The target is an Rrf2 family transcriptional regulator from the Cyanobacteriota/Melainabacteria group.

Target sequence: MKITFKGDYALKAVLDLAMYYDKPQSVDEISKRQDIPYKFLEQILLQLKKGRFVKSLRGRNGGYVLAHKPAQITLGQIVRFVDGPVEPISCAFAAKPSPCNYSGNCVLREVFCDIGKMIAEKVDNITFENLKERQKKNIAKTKKYLDYSI

Starting minibinder sequence: DSESDSLIDEVWDLMDELMYMPREHMSDEDYDEFKYLLSQLKHYNSDDDYVEFLKRFKRLAKALLARAKNQ

Nothing was measured in a laboratory: every structure was computed, and every effect was judged from a predicted interface.

## Candidate 1: K42H and Y50F

Predicted affinity with K42H and Y50F: an improvement over the starting design, our first reference. In the binder's second helix, K42 had formed a salt bridge with target D35 and touched P37. Histidine hydrogen-bonded to D35 instead, kept P37 and added I36. In the third helix, F50 retained the tyrosine's contact with target K39 and also reached F40, a hydrophobic neighbor suited to a ring without a hydroxyl. Meanwhile, binder Y44 replaced I8 against target K39. Neither substitution could be credited alone, and both entered the new reference.

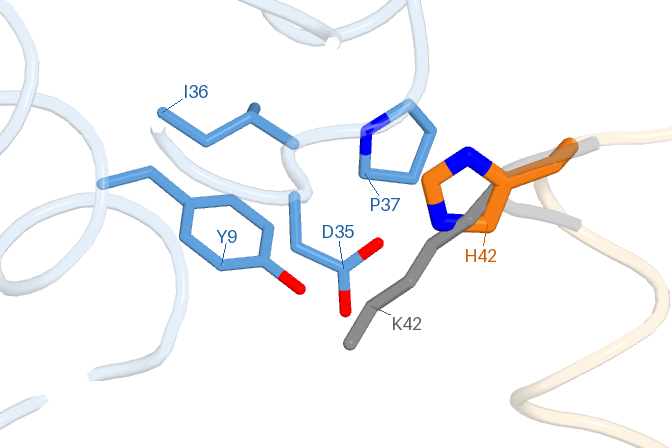
K42H beside target Y9, D35, I36 and P37, with the old side chain in gray, the new one in orange and target residues in blue. Each close-up shows one of several predicted models, with close polar atoms joined by dashes; only those that persist from model to model count as bonds in the text.

## Candidate 2: D5S and Y44M

Computationally, the binder carrying D5S and Y44M bound less well than the reference. Position 5, in the first helix, only grazed target Q43 as either residue. Loop residue Y44 had rested against target K39 and hydrogen-bonded to its backbone, whereas methionine made no lasting contact. Losing the tyrosine was the likelier cause, although this pair did not isolate it.

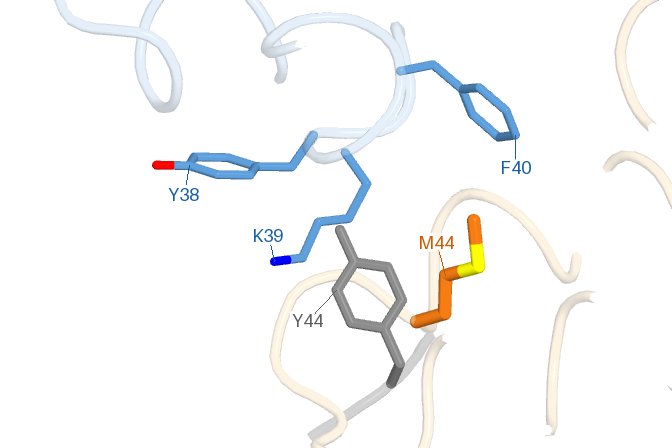
Y44M near target Y38, K39 and F40.

## Candidate 3: W12K

With W12K, the reference was predicted to remain the better binder by far. In the first helix, W12 had nestled among target F5, K6, Y9, F40 and I44 while hydrogen-bonding to Q43. The lysine variant could not be placed reliably on the target. A flexible, charged chain was presumably a poor replacement for a broad ring in this largely hydrophobic pocket.

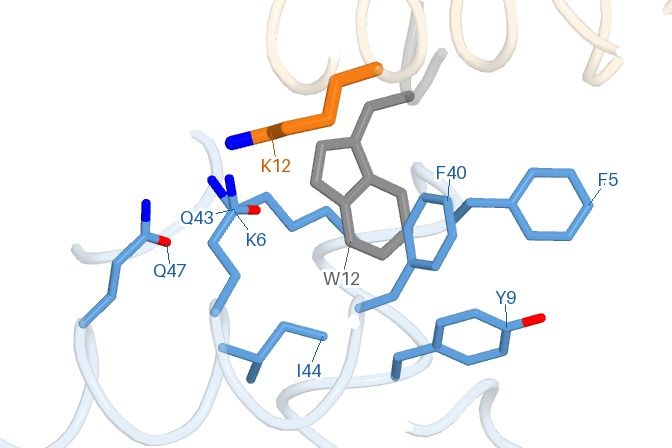
W12K laid onto the earlier design's pose, among target F5, K6, Y9, F40, Q43, I44 and Q47.

## Candidate 4: Y20F

The Y20F variant showed essentially unchanged predicted binding. Y20, in the first helix, had lain against target K2 and I3 and hydrogen-bonded to the I3 backbone. Phenylalanine kept only K2, while binder F34 picked up target F5. The hydroxyl thus seemed dispensable, or its loss was offset. The reference kept its tyrosine.

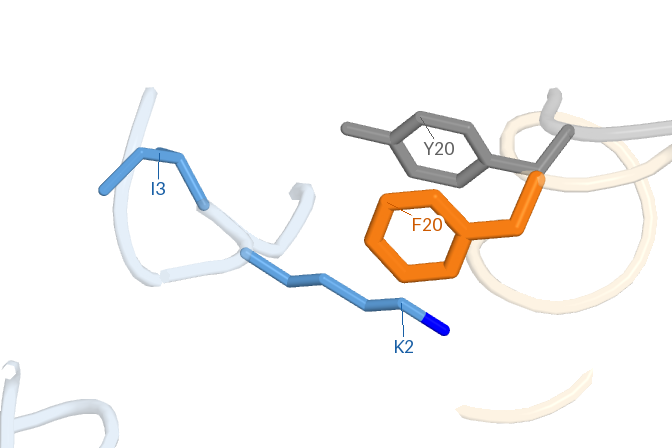
Y20F beside target K2 and I3.

## Candidate 5: V11A and L54V

Predicted affinity with V11A and L54V: no real departure from the reference. Both binder positions, in the first and third helices, had touched target F40. Alanine still did, but the shorter V54 lost hold. Binder M15 gained contact with F40 and I8 with target K39, perhaps compensating for the trimmed side chains. Neither substitution was carried forward.

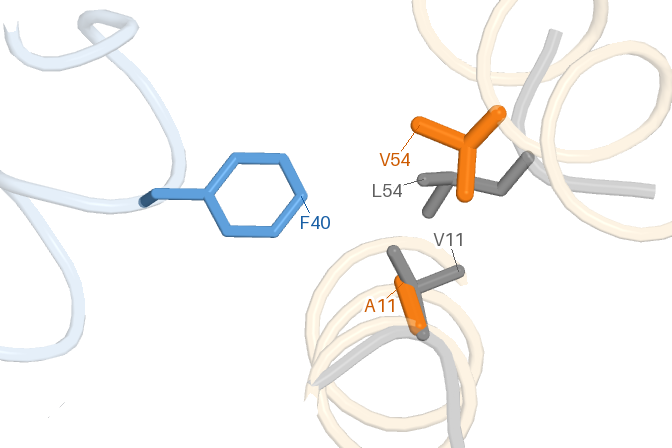
V11A and L54V around target F40.

## Candidate 6: S4L

In the model, the binder carrying S4L bound better than the reference. Serine, early in the first helix, had made no stable contact, and leucine merely brushed target K39. More changed elsewhere: binder I8 met target K39, F34 met F5, and Y44 met Y38. Leucine favors helices more than serine does, so it may have helped indirectly by steadying this one. This candidate became the reference.

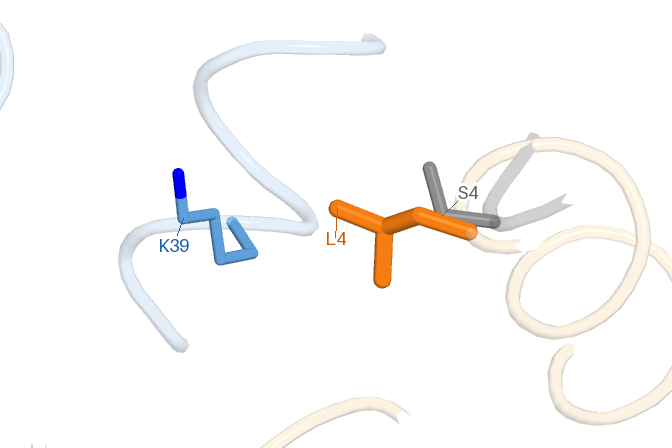
S4L near target K39.

## Candidate 7: Y44L

Against Y44L, the reference was expected to be much the better binder. The loop tyrosine had spanned target Y38 and K39, but leucine hardly reached K39. Binder I8 also lost target K39 and F40, and D9 lost its hydrogen bond to Q43. A flat ring can lie along both an aromatic neighbor and a lysine's carbon chain, which a shorter, branched side chain apparently could not.

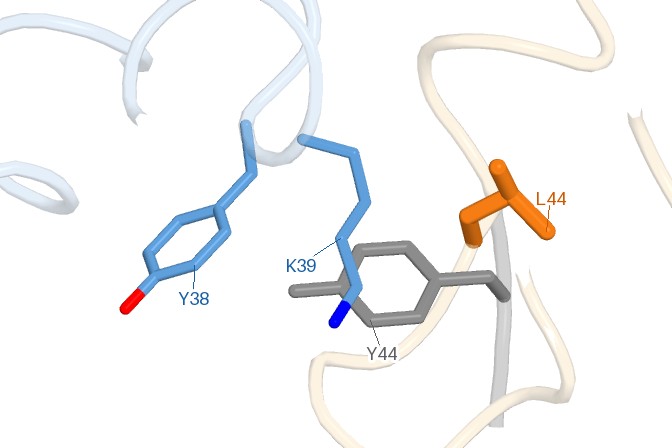
Y44L beside target Y38 and K39.

## Candidate 8: Y44L and N45K

The variant with Y44L and N45K showed reduced predicted binding. L44 only skimmed target Y38 and K39, where tyrosine had sat firmly. Next door in the loop, N45 had made no steady contact, but lysine formed a salt bridge with target D28 and leaned on Y38. Binder I8, D9 and V11 lost their links to target K39, Q43 and F40, respectively. The decline was milder than with Y44L alone, suggesting partial compensation by the lysine, but the reference stood.

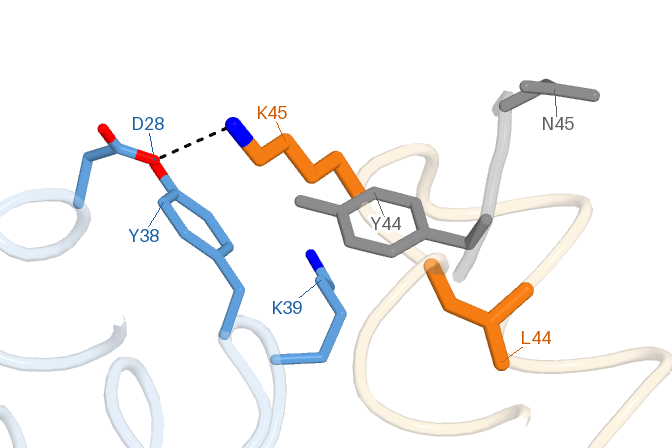
Y44L and N45K with target D28, Y38 and K39.

## Candidate 9: L41V

Predicted affinity with L41V: a steep decline from the reference. Both side chains at this second-helix position touched target P37 and F40. The losses lay elsewhere, as binder I8 left target K39, F34 left F5, and Y44 left Y38. Valine is shorter and less comfortable in a helix, so it may have shifted how the whole binder sat.

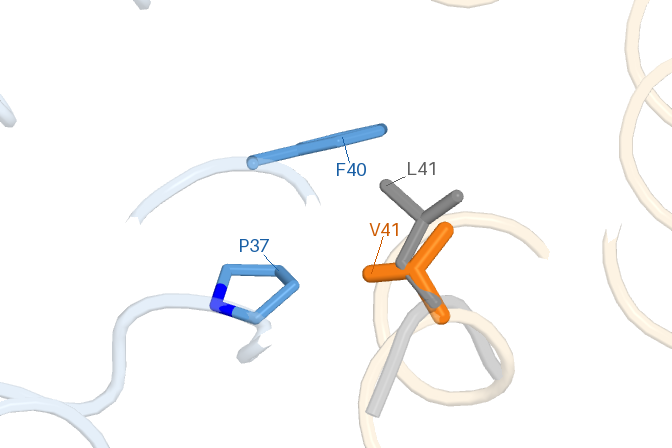
L41V against target P37 and F40.

## Candidate 10: M15L and L54Y

Computationally, the binder carrying M15L and L54Y bound far less well than the reference. In the first helix, L15 kept methionine's contact with target F5 and added F40, which position 54 still touched as tyrosine. However, binder F50 lost target F40, F34 lost F5, and Y44 lost Y38. Crowding around F40 was a plausible cause, though the two substitutions could not be separated.

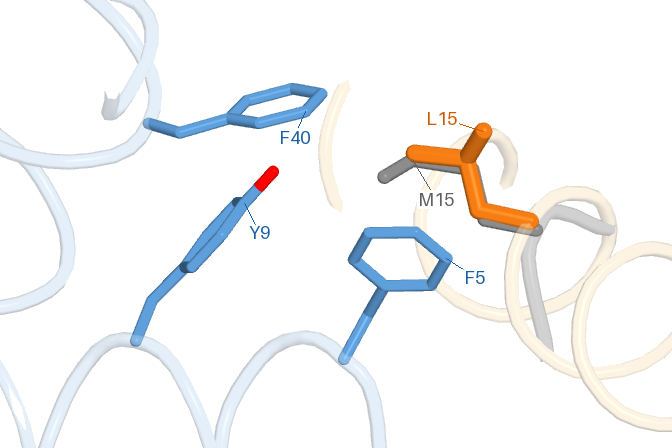
M15L among target F5, Y9 and F40.

## Candidate 11: Y20M

With Y20M, the reference was predicted to stay the better binder. Methionine touched target K2 but gave up the tyrosine's contact and backbone hydrogen bond with I3. Phenylalanine had lost the same interactions without a penalty, so the contacts alone did not explain the difference. The rigid ring itself may have mattered.

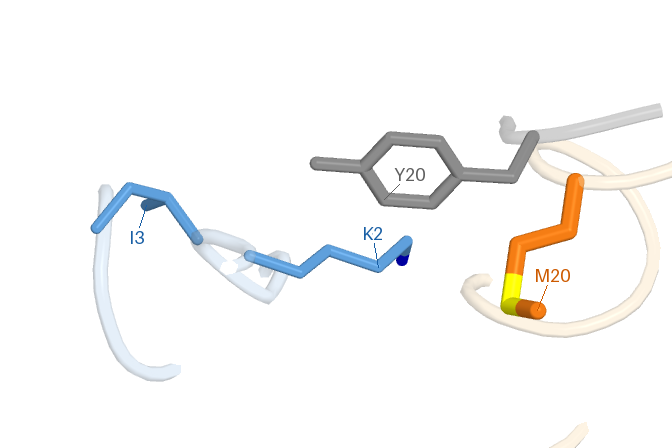
Y20M beside target K2 and I3.

## Candidate 12: Y20W

The Y20W variant showed weaker modelled binding than the reference. Tryptophan preserved the contact with target K2 and the hydrogen bond to the I3 backbone, but no longer nestled against I3, and binder F34 lost target F5. Taken together, the substitutions here suggested that a ring of tyrosine's size mattered more than the hydrogen bond.

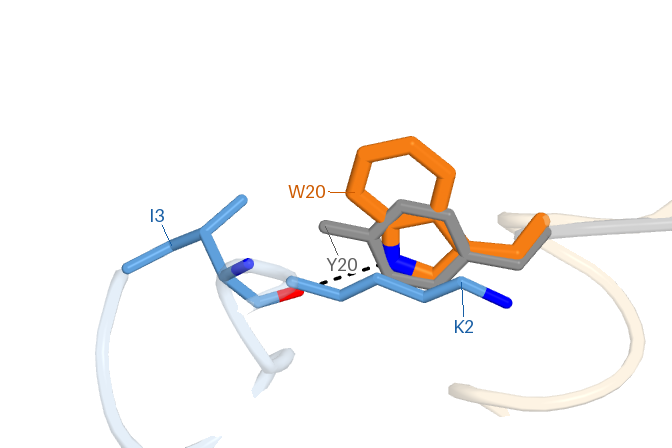
Y20W beside target K2 and I3.

## Candidate 13: Y44M

Predicted affinity with Y44M alone: a large drop from the reference. Methionine held neither of the tyrosine's partners, target Y38 and K39, and binder F34 lost target F5. As with leucine, hydrophobicity without a ring appeared insufficient in this loop. The result also supported our reading of candidate 2, although the reference had changed since then.

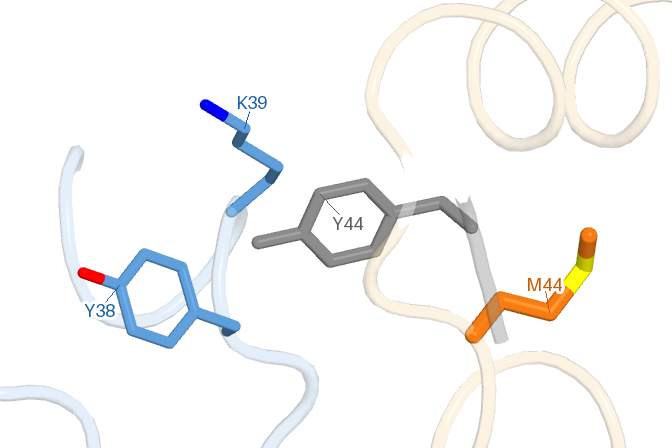
Y44M near target Y38 and K39.

## Candidate 14: Q40G and N45K

In the model, the binder carrying Q40G and N45K bound better than the reference. Neither position 40, in the second helix, nor position 45, in the loop, held the target before or after, and candidate 8's salt bridge did not reappear. Binder F34 even lost target F5, Y44 lost Y38, and H42 lost its hydrogen bond to D35. The contacts therefore did not explain the gain. Both substitutions were carried into the new reference.

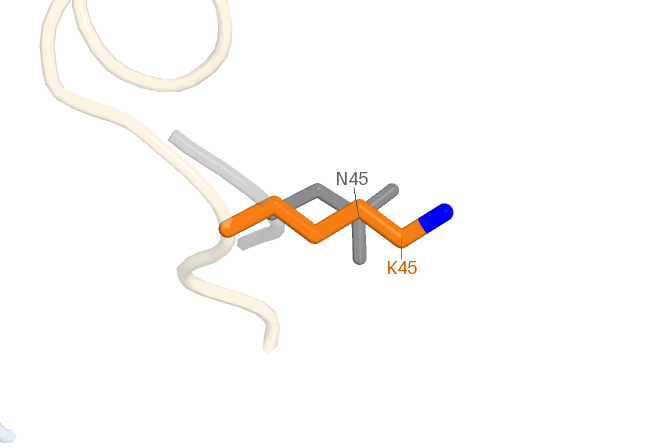
N45K, with no target residue close enough to be drawn.

## Candidate 15: I8Q

Set against I8Q, the reference was expected to bind better. In the first helix, isoleucine had covered target K39 and F40, whereas glutamine touched F40 and Q43. Binder K45 gained target Y38, but D9 lost its hydrogen bond to Q43 and L54 lost F40. The longer, polar side chain may have disturbed its neighbors by reaching toward Q43.

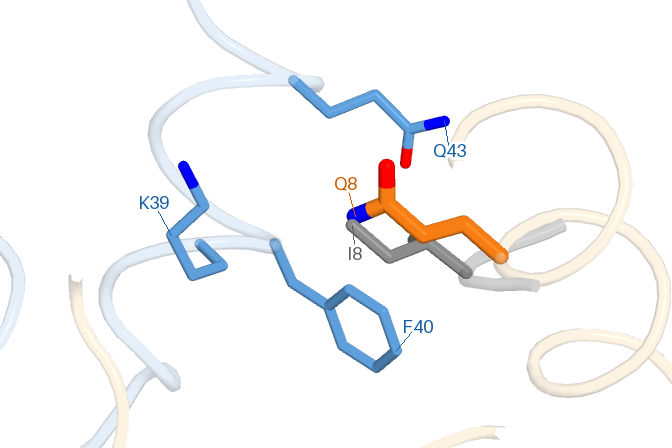
I8Q among target K39, F40 and Q43.

## Candidate 16: I8M and V11P

The variant with I8M and V11P showed greatly reduced predicted binding. Like glutamine, M8 traded target K39 for Q43 while keeping F40, and binder D9 and L54 lost the same partners as before. P11 retained only a trace of valine's contact with target F40. Binder K45 touched target Y38 and hydrogen-bonded to K39 through its own backbone, but this was not enough. Proline probably distorted the first helix, although its share of the decline was not isolated.

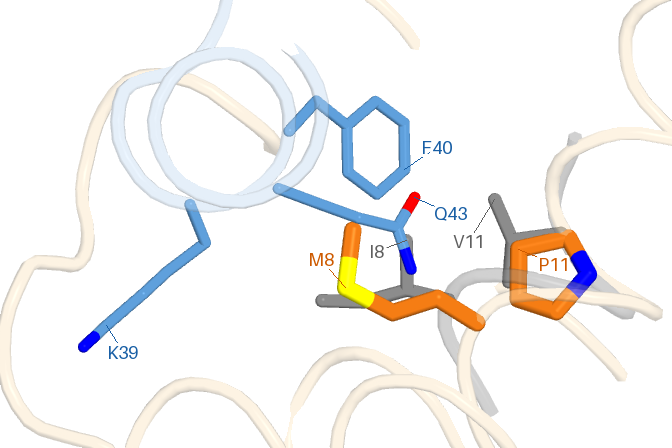
I8M and V11P with target K39, F40 and Q43.

## Candidate 17: W12L and L54A

Predicted affinity with W12L and L54A: a decline from the reference. L12 kept target K6, Y9 and F40 but lost tryptophan's hold on F5, I44 and Q43, while A54 fell short of F40. Binder Y20 also left target I3, and L38 left F5. New polar links, from binder D5's backbone to target Q43, D9 to K6 and H42 to D35, did not make up the difference. Leucine seemed to suit the pocket better than lysine had, yet to underfill it.

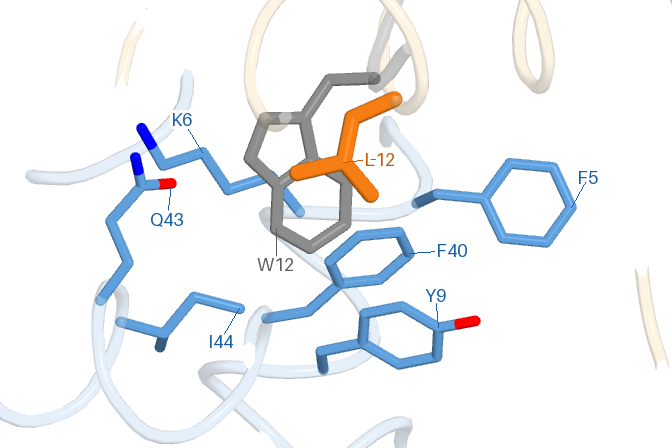
W12L among target F5, K6, Y9, F40, Q43 and I44.

## Candidate 18: D9A and D47E

Computationally, the binder carrying D9A and D47E bound far less well than the reference. D9, in the first helix, had hydrogen-bonded to target Q43, and D47, in the third, had formed a salt bridge with K39. The variant had no dependable placement, so its contacts could not be read. Alanine cannot make that side-chain hydrogen bond, and glutamate keeps the charge but changes its reach. Either could have been responsible.

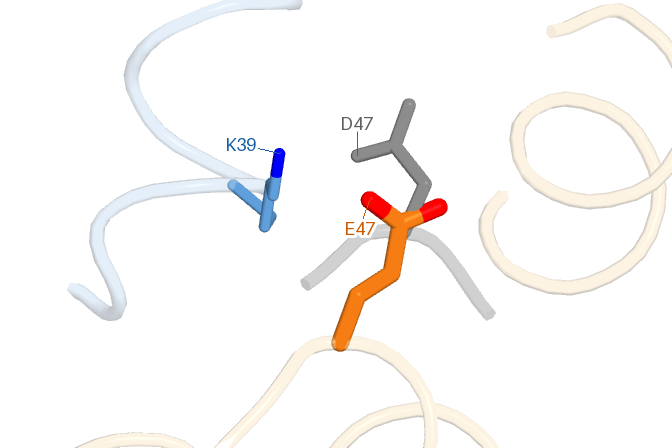
D47E near target K39.

## What the target wants

The best design was candidate 14, carrying S4L, Q40G, K42H, N45K and Y50F. Its interface was modelled with confidence, and it was predicted to bind far better than the starting design.

Final sequence: DSELDSLIDEVWDLMDELMYMPREHMSDEDYDEFKYLLSGLHHYKSDDDFVEFLKRFKRLAKALLARAKNQ

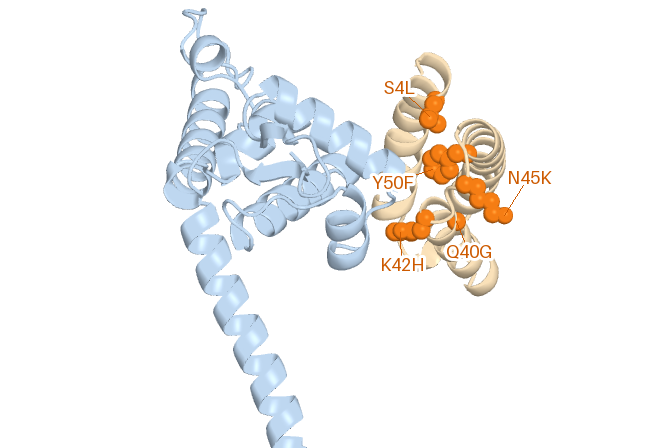
The whole final complex, with the target in pale blue, the binder in pale orange and side chains that differ from the start as orange spheres.

The predictions favored a hydrophobic center built on binder W12, filling the pocket lined by target F5, K6, Y9, F40 and I44. Around it, binder I8, V11, L41, F50 and L54 covered target F40, while M15, M19 and L38 covered F5. Isoleucine was preferred at position 8 and leucine at 41, whereas trimming 11 and 54 together was tolerated.

At the edges, they favored tyrosine at binder position 44, against target K39, and tyrosine or phenylalanine at 20, beside target K2. The best design also kept polar links from binder D9 to target Q43, D16 to the F5 backbone and D47 to K39, with H42 against target D35, I36 and P37, though none was tested alone. Leucine at position 4 helped despite scant direct contact.

The predictions argued against lysine at binder position 12, glutamine at 8, valine at 41, leucine or methionine at 44, and methionine or tryptophan at 20. Less certainly, because they came in pairs, they disfavored proline at 11, leucine at 12, added bulk at 54 and changes to the aspartates at 9 and 47.